The target is a DUF7344 domain-containing protein from Haloferax.

Target sequence: MSTIGSAERSPASTDELFDILGDHRRRAIIAELGSQTSPVTLFGLAGTLSQRDPSHRGLVDEELVVTLHHVHLPKLDRAGLVEYDPSLQLVTFETCISDIGESVSDVESELDAVRDALA

Starting minibinder: SREIRARALMILIKILELFAEAFRIIEMERRRPRKDEFPTPKNRARLEKIIRQIEDLIEELKRVLAQ

A model of the two together, with the target as the first chain:
Amino acid sequence: MSTIGSAERSPASTDELFDILGDHRRRAIIAELGSQTSPVTLFGLAGTLSQRDPSHRGLVDEELVVTLHHVHLPKLDRAGLVEYDPSLQLVTFETCISDIGESVSDVESELDAVRDALA
Amino acid sequence: SREIRARALMILIKILELFAEAFRIIEMERRRPRKDEFPTPKNRARLEKIIRQIEDLIEELKRVLAQ
């Protein structure tokens, strides 16, 4: 039996990475997940991220939990940067090295554009 | 390995943050009503520093990905 088709999860292009990671909250999520053993729970991730804000000392930011669940983790999942199971509320760090390597030439092209702006 | 992937992604994130800073400076300079100094010497130095930082990170990223 062939695999039942679902929405394709293709590697993110450099433009998509700029869009997805332009949000500082999503950058913080990736940095945190890269330093931990997967899987990580939604509430565990929210707790760790909440501690980066001194005003949340010892507390989980409930708005962050909602936003992680409904917005950030689904976006990161569609881009292939994490695997998020919304039923189990578990997050696994997923990044293929080849996907990152494919971004190098685009990054080099963007750097050339910055250099040209100074010429 | 997961450590290599995480390190590579962290380098890419830092590169993207530096690009965001560079693009903000460029946009600020383009919005100036007087454009006889583009960019200003101060902002040229800031952009040149950012370029050097990105160059160094690209080389590090390539080294990490070659492991």

All structures and effects on binding described here are computed by a model, not measured.

## Trial 1: F23I

What happens when F23I trades an aromatic ring in the binder's first helix for a smaller, branched side chain? Predicted affinity stays about the same. Phe23 rests against the target's Val114, whereas Ile23 finds no lasting partner, so this contact seems dispensable. The starting design remains the running best.

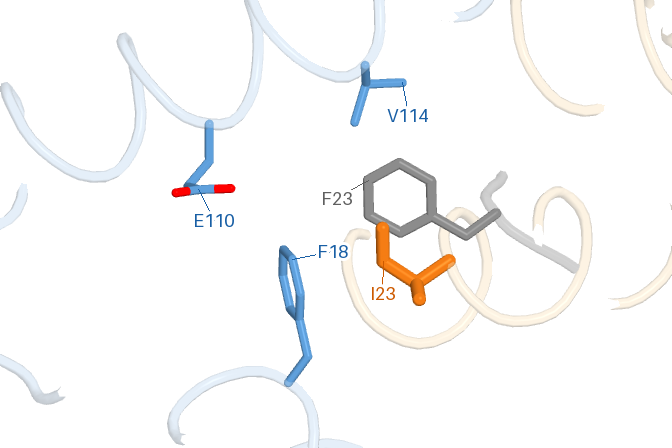
F23I, with the old side chain in gray, the new one in orange, and target residues Phe18, Glu110 and Val114 in blue. Each close-up shows one of several predicted models, with close polar atoms joined by dashes; the description keeps to bonds found in a majority of the models.

## Trial 2: F38P

How does the binder's loop respond to a proline, as in F38P? The mutation is predicted to be tolerated, without any gain, and is not kept. Phe38 only grazes the target's Ala117. Pro38 makes no persistent contact, and its neighbor Pro39 leaves the target's Leu118, which suggests that these loop contacts contribute little.

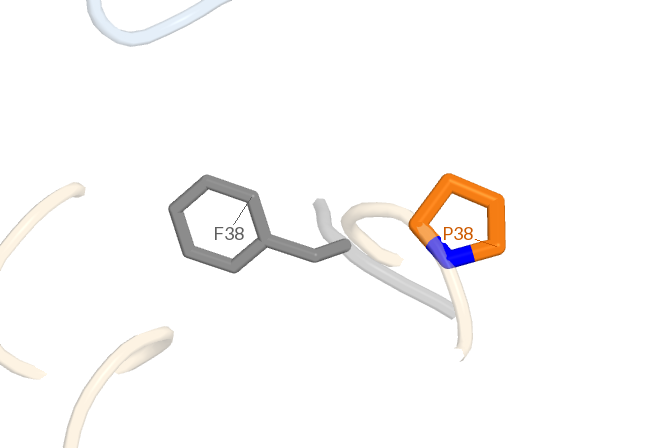
F38P, with the old binder laid onto the new pose and no target residue near enough to draw.

## Trial 3: L9Q and I26W

Suppose L9Q and I26W alter both ends of the first helix: what follows? Predicted affinity falls steeply, and the pair is discarded. In the running best, Leu9 lies against the target's Ile30 and Phe93, and Ile26 against its Ala117. The model cannot place the variant reliably. A polar amide may be costly on a hydrophobic patch, or tryptophan may be too bulky.

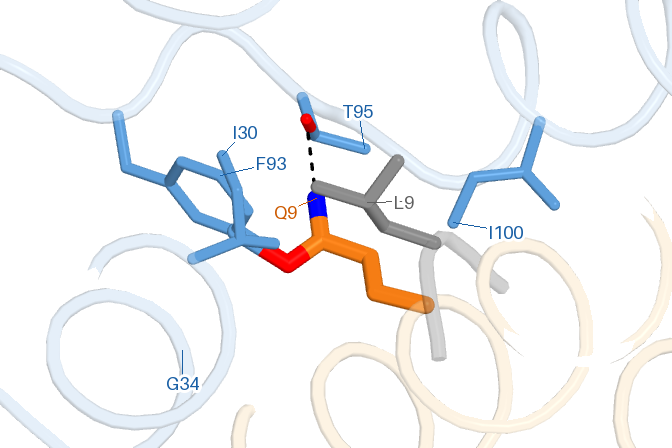
L9Q, with target residues including Ile30, Phe93 and Ile100.

## Trial 4: E17M

What does removing a negative charge from the first helix with E17M do? By the model, the binder is about as likely to bind as before, so Glu17 stays. The glutamate both lies along the target's Arg27 and forms a salt bridge with it. Methionine keeps only the packing, and the binder's Ile13 loses touch with the target's Ile30. Nonpolar contact with arginine's long side chain may offset the missing charge.

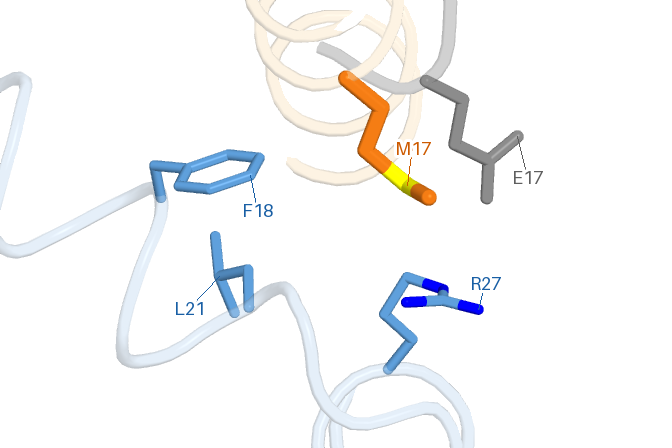
E17M beside the target's Phe18, Leu21 and Arg27.

## Trial 5: L9Y and L65Y

What if L9Y and L65Y turn a leucine in each helix into tyrosine? The pair is predicted to be severely damaging and is dropped. Leu9 normally meets the target's Ile30 and Phe93, while Leu65 meets its Ile97 and Ile100. The variant has no trustworthy pose, but a large ring with a polar tip could plausibly disturb either hydrophobic site.

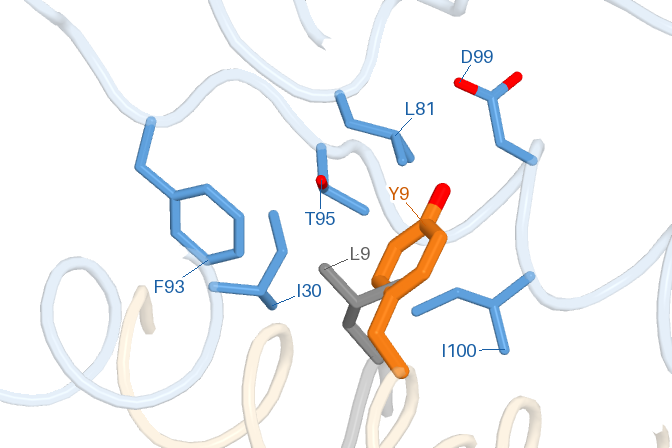
L9Y, with target residues including Ile30, Leu81, Phe93 and Ile100.

## Trial 6: R5Y

How does a tyrosine fare near the start of the first helix, through R5Y? Predicted affinity hardly moves, and the running best stands. Arg5 hydrogen-bonds to the backbone of the target's Thr95 and lies along Thr95 to Ile97. Tyr5 gives up that bond but covers target residues Phe93 to Ile97 and Ile100, while the binder's Arg2 also reaches Phe93. Further along, the binder's Met10, Ile13 and Glu17 lose their packing against the target's Ala31, Ile30 and Arg27, so gains and losses may cancel.

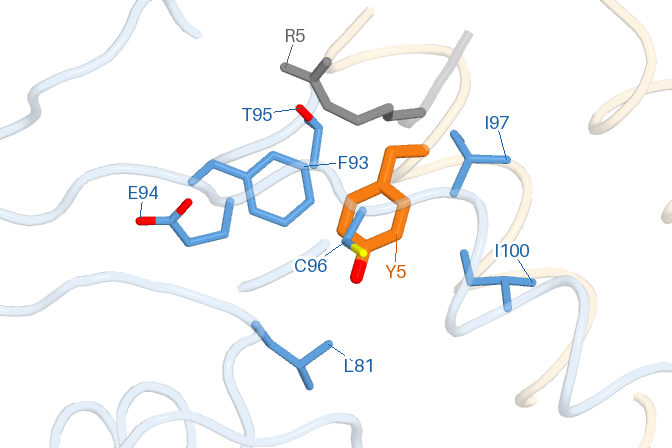
R5Y beside the target's Leu81, Phe93 to Ile97, and Ile100.

## Trial 7: E17R and I51Q

What comes of reversing a charge in the first helix with E17R while I51Q puts an amide in the second? The binder is less likely to bind, by the model, and neither mutation is kept. Glu17 had paired with the target's Arg27, and Ile51 had nestled among its Leu111, Val114 and Arg115. The new arrangement is uncertain; repulsion between arginines and lost hydrophobic packing are both reasonable explanations.

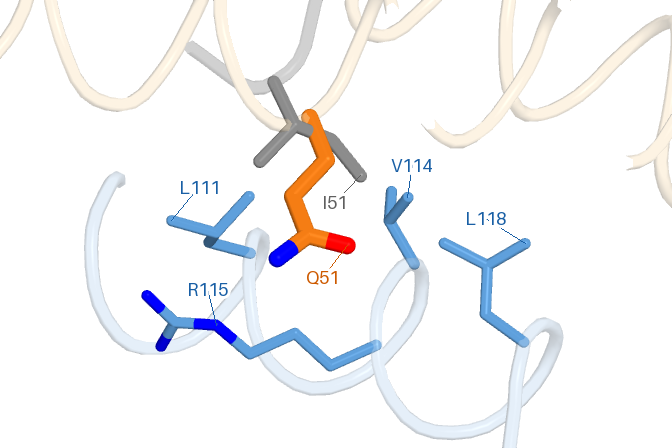
I51Q with the target's Leu111, Val114, Arg115 and Leu118.

## Trial 8: I13V

What is the effect of I13V, which trims a single carbon from the middle of the first helix? Predicted affinity rises, and this variant becomes the running best. Val13 touches the target's Arg27 and Ile30 just as isoleucine did, so its own contacts do not explain the gain. A salt bridge appears between the binder's Arg2 and the target's Glu94, perhaps because the smaller side chain lets the helix settle differently.

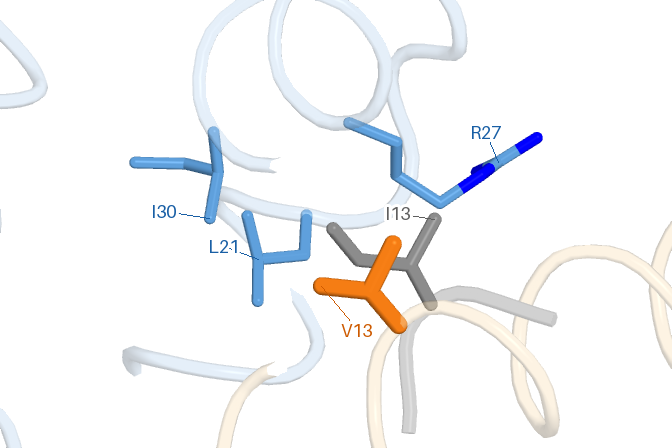
I13V beside the target's Leu21, Arg27 and Ile30.

## Trial 9: L47F and L65F

Where do two phenylalanines in the second helix, L47F and L65F, leave the design? Predicted affinity is essentially unchanged, and both leucines stay. Phe47 keeps leucine's contact with the target's Leu118 and adds Val114 and Arg115, while Phe65 firms up a faint contact with the target's Ile100 and Gly101. The binder's Ile26 and Glu29 also reach Leu118. However, its Ala22 and Ile51 leave Val114, and its Arg44 loses a hydrogen bond to the Leu118 backbone. The added bulk seems to trade some contacts for others.

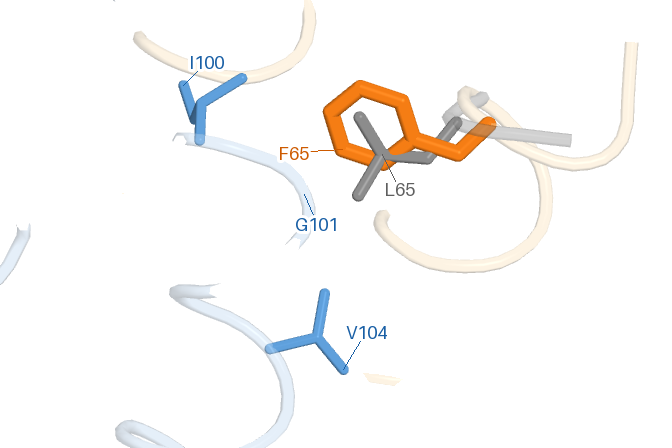
L65F with the target's Ile100, Gly101 and Val104.

## Trial 10: K62R

Late in the second helix, K62R exchanges one positive side chain for another: with what result? The swap is predicted to be tolerated but brings no advantage, so Lys62 remains. Both residues lean on the target's Val104 and form a salt bridge with its Glu108. Either long chain with a positive tip appears to serve.

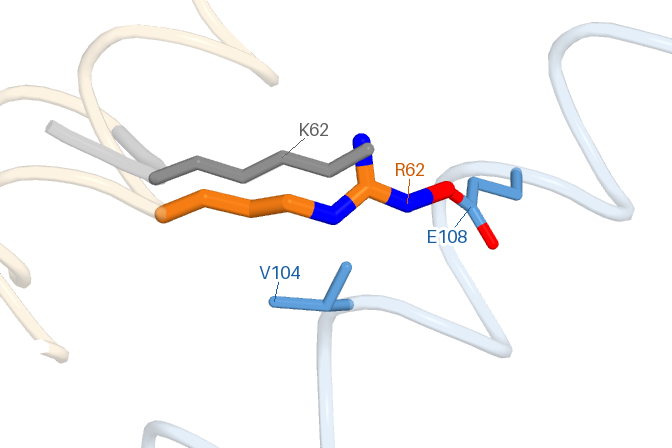
K62R beside the target's Val104 and Glu108.

## Trial 11: V13E and L47F

What happens when V13E in the first helix accompanies L47F in the second? By the model, the variant is far less likely to bind, and it is set aside. Val13 had touched the target's Arg27 and Ile30, and Leu47 its Leu118; the new contacts cannot be assigned with confidence. Since L47F was tolerated alongside L65F, suspicion falls on burying a charge near Ile30, although V13E is not tested alone.

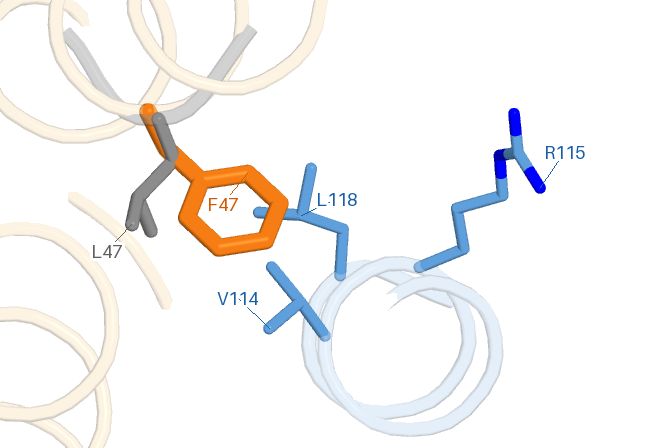
L47F, with the variant laid onto the earlier design's pose beside the target's Val114, Arg115 and Leu118.

## Trial 12: V13M and A22F

How does the first helix take to larger hydrophobic residues, with V13M and A22F? Predicted affinity decreases, leaving the running best in place. Met13 keeps the target's Arg27 but exchanges Ile30 for Leu21, and Phe22 touches the target's Val114 as alanine did. Contacts form elsewhere with the target's Ile97 and Ser103, but the binder's Arg2 and Ile26 part from its partner's Glu94 and Ala117. Either enlargement might nudge the helix out of position.

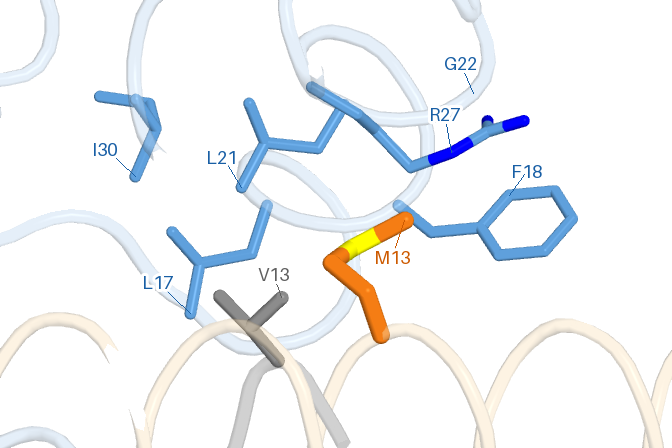
V13M, with target residues including Leu21, Arg27 and Ile30.

## Trial 13: E17Q

E17Q preserves a side chain's shape in the first helix while removing its charge: what should we expect? The mutation is predicted to be damaging and is not carried forward. Glutamate's packing and salt bridge with the target's Arg27 give way to glancing contacts with Phe18, Gly22 and Arg27. Elsewhere, the binder gains contacts at the target's Thr95, Ile97 and Ser103 and loses others at Glu94, Val114 and Ala117. Methionine was tolerated here in the starting design, so the trouble may be losing charge and packing together.

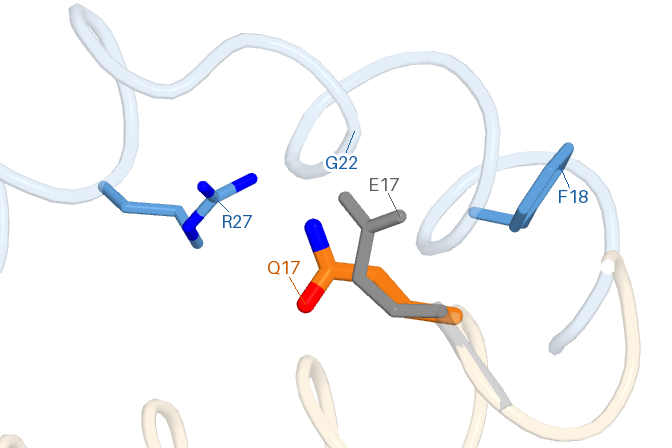
E17Q, with the old binder laid onto the new pose beside the target's Phe18, Gly22 and Arg27.

## Trial 14: A6S and A20D

What if two alanines in the first helix turn polar, through A6S and A20D? The pair is predicted to be advantageous, and both join Val13 in the running best. Ala20 scarcely reached the target's Arg27, whereas Asp20 forms a salt bridge with it. Ala6 sat against the target's Phe93, while Ser6 merely brushes that residue and Thr95. The new charge pair is an appealing explanation, but neither mutation is tested separately.

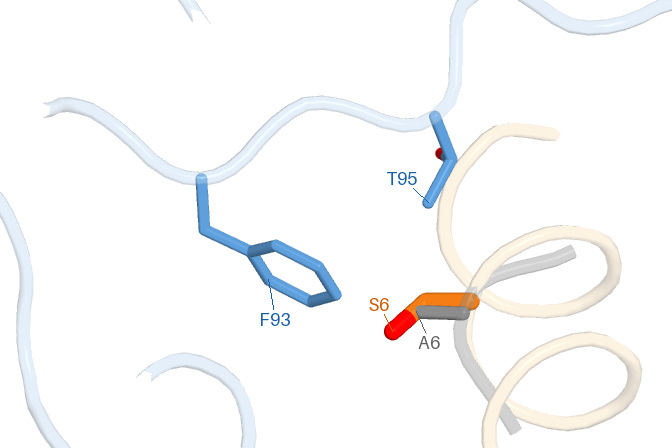
A6S beside the target's Phe93 and Thr95.

## Trial 15: L9S and I58Y

What follows when L9S shrinks a side chain in the first helix and I58Y enlarges one in the second? Predicted affinity falls sharply, and both are rejected. In the running best, Leu9 sits among the target's Ile30, Leu81, Phe93 and Ile100, and Ile58 meets its Val107 and Glu108. No dependable pose emerges for the variant. Serine could leave the hydrophobic pocket unfilled, and tyrosine could crowd the other site.

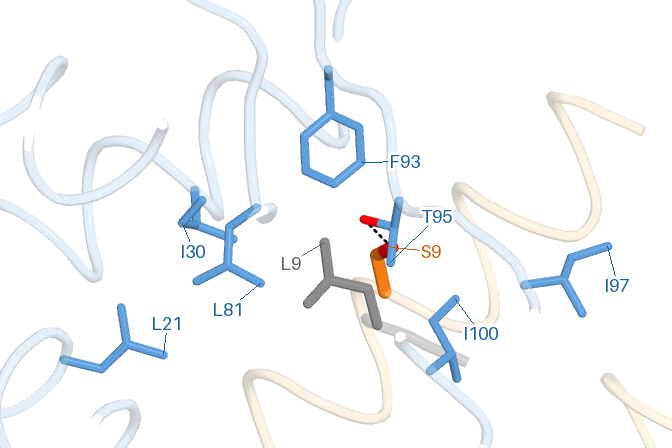
L9S, with target residues including Ile30, Leu81, Phe93 and Ile100.

## Trial 16: L9F and I26L

L9F and I26L both keep their first-helix positions hydrophobic, so how do they fare? The model finds the variant much less likely to bind, and the running best is retained. Phe9 still meets the target's Ile30, Leu81 and Phe93, with Ile97 replacing Ile100. Leu26 preserves the contact with the target's Ala117, while the binder's Ala22 leaves Val114. These modest changes do not explain so large a drop, though the rigid ring may fit the pocket poorly.

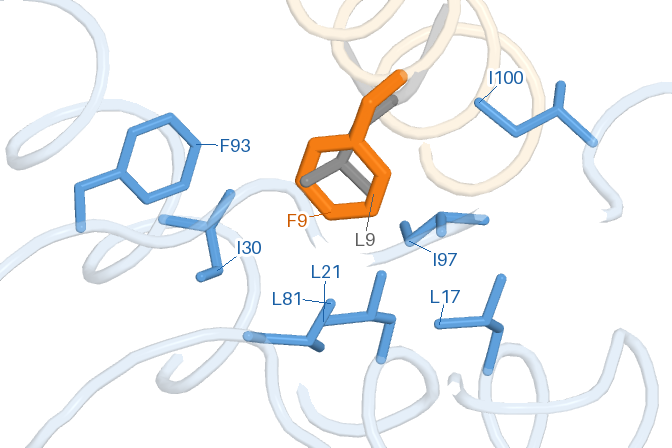
L9F, with target residues including Ile30, Leu81, Phe93, Ile97 and Ile100.

## Trial 17: R2K

At the very start of the first helix, what does R2K do? Predicted affinity holds roughly level, and Arg2 stays. In the running best, arginine hydrogen-bonds to the backbone of the target's Phe93, whereas lysine only skims Phe93, Glu94 and Thr95. That bond appears to add little.

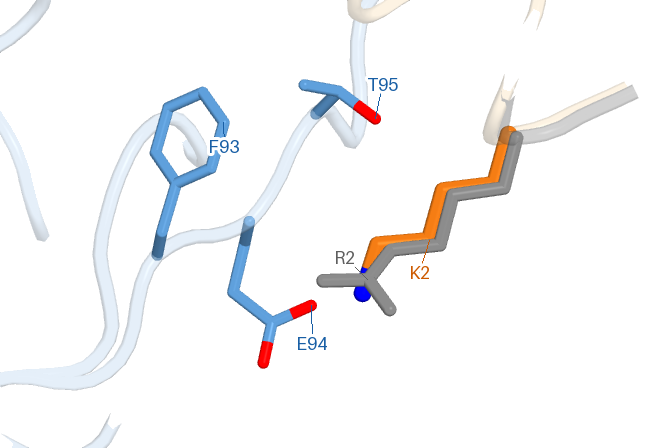
R2K beside the target's Phe93, Glu94 and Thr95.

## Trial 18: R5N and E17D

What comes of shortening two polar side chains in the first helix with R5N and E17D? Predicted affinity increases, and both enter the running best. Arg5 hydrogen-bonded to the target's backbone at Thr95; Asn5 does so at both Thr95 and Ile97, and also rests against Ile97. Glu17 had by now only packing contact with the target's Arg27, and Asp17 restores a salt bridge. The binder's Leu12 gains the target's Ser103, while its Leu9 loses the target's Leu81. Either shorter side chain may position its polar group better.

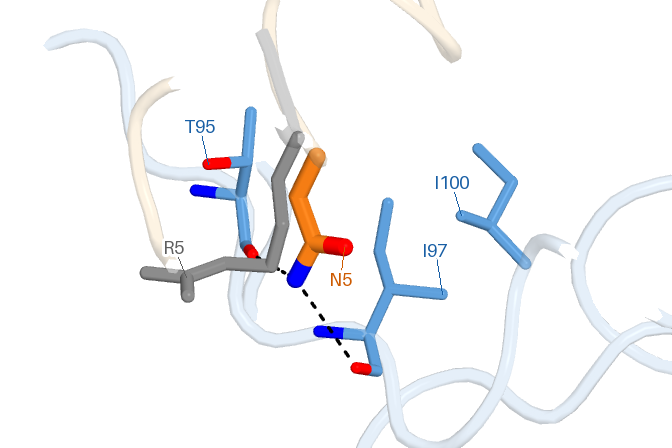
R5N with the target's Thr95, Ile97 and Ile100.

## Trial 19: N5R and V13I

What if N5R and V13I return two first-helix positions to their starting residues? The double reversal is predicted to be tolerated, with no gain, so the running best is unchanged. Arg5 keeps the bond to the target's Thr95 but not the contacts with Ile97, and the binder's Arg2 loses its backbone hydrogen bond to Thr95. Ile13, like valine, touches the target's Arg27 and Ile30. This hints that Asp17 mattered in the previous trial, and that valine's earlier advantage depends on the surrounding sequence.

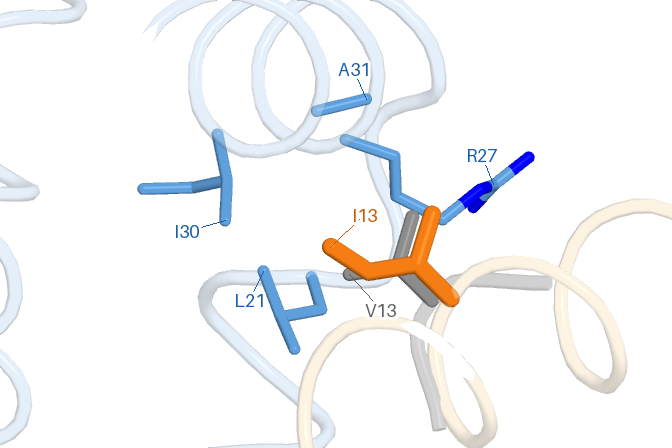
V13I beside the target's Leu21, Arg27, Ile30 and Ala31.

## What the target wants from a binder

The overall best design comes from trial 18 and carries R5N, A6S, I13V, E17D and A20D. By the model, it is far more likely to bind than the starting design, and its interface is predicted with confidence.

Final sequence: SREINSRALMILVKILDLFDEAFRIIEMERRRPRKDEFPTPKNRARLEKIIRQIEDLIEELKRVLAQ

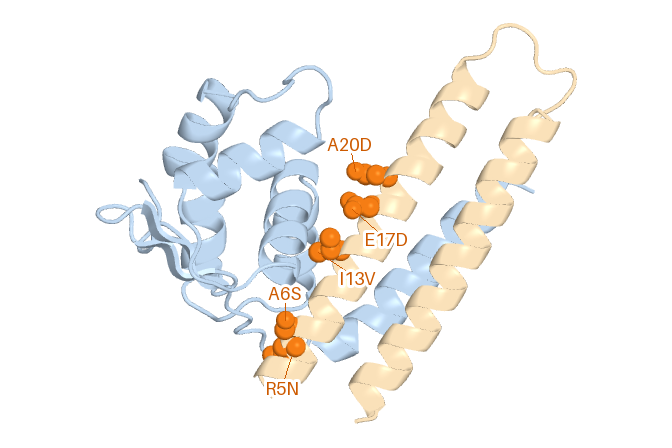
The whole final complex, with the target in pale blue, the binder in pale orange, and side chains that differ from the start as orange spheres.

The predictions favor closely fitting hydrophobic side chains on the binder's first helix: leucine at position 9, against the target's Ile30, Phe93 and Ile97, and valine or isoleucine at 13, against its Arg27 and Ile30. Every replacement of Leu9 accompanies a large fall in predicted affinity, though always alongside another mutation.

Around this core, they favor polar groups with specific partners. Aspartates at binder positions 17 and 20 pair with the target's Arg27, and asparagine or arginine at 5 hydrogen-bonds to its backbone at Thr95.

The rest of the modelled interface follows the target's helix from Ile100 to Leu118. The binder's Phe19, Leu47, Ile51, Ile54, Ile58 and Leu61 supply a hydrophobic face, while its Glu55 and Lys62 pair with the target's Arg115 and Glu108. Several of these are never mutated, so their importance is inferred from the structure. Binder positions 2, 23, 38 and 62 tolerate the substitutions tried.

The predictions argue against polar or aromatic replacements at position 9, glutamate or methionine at 13, and giving up both charge pairing and packing at 17, though only the last rests on a single mutation. Extra bulk is no shortcut: none of the variants that add an aromatic ring raises predicted affinity.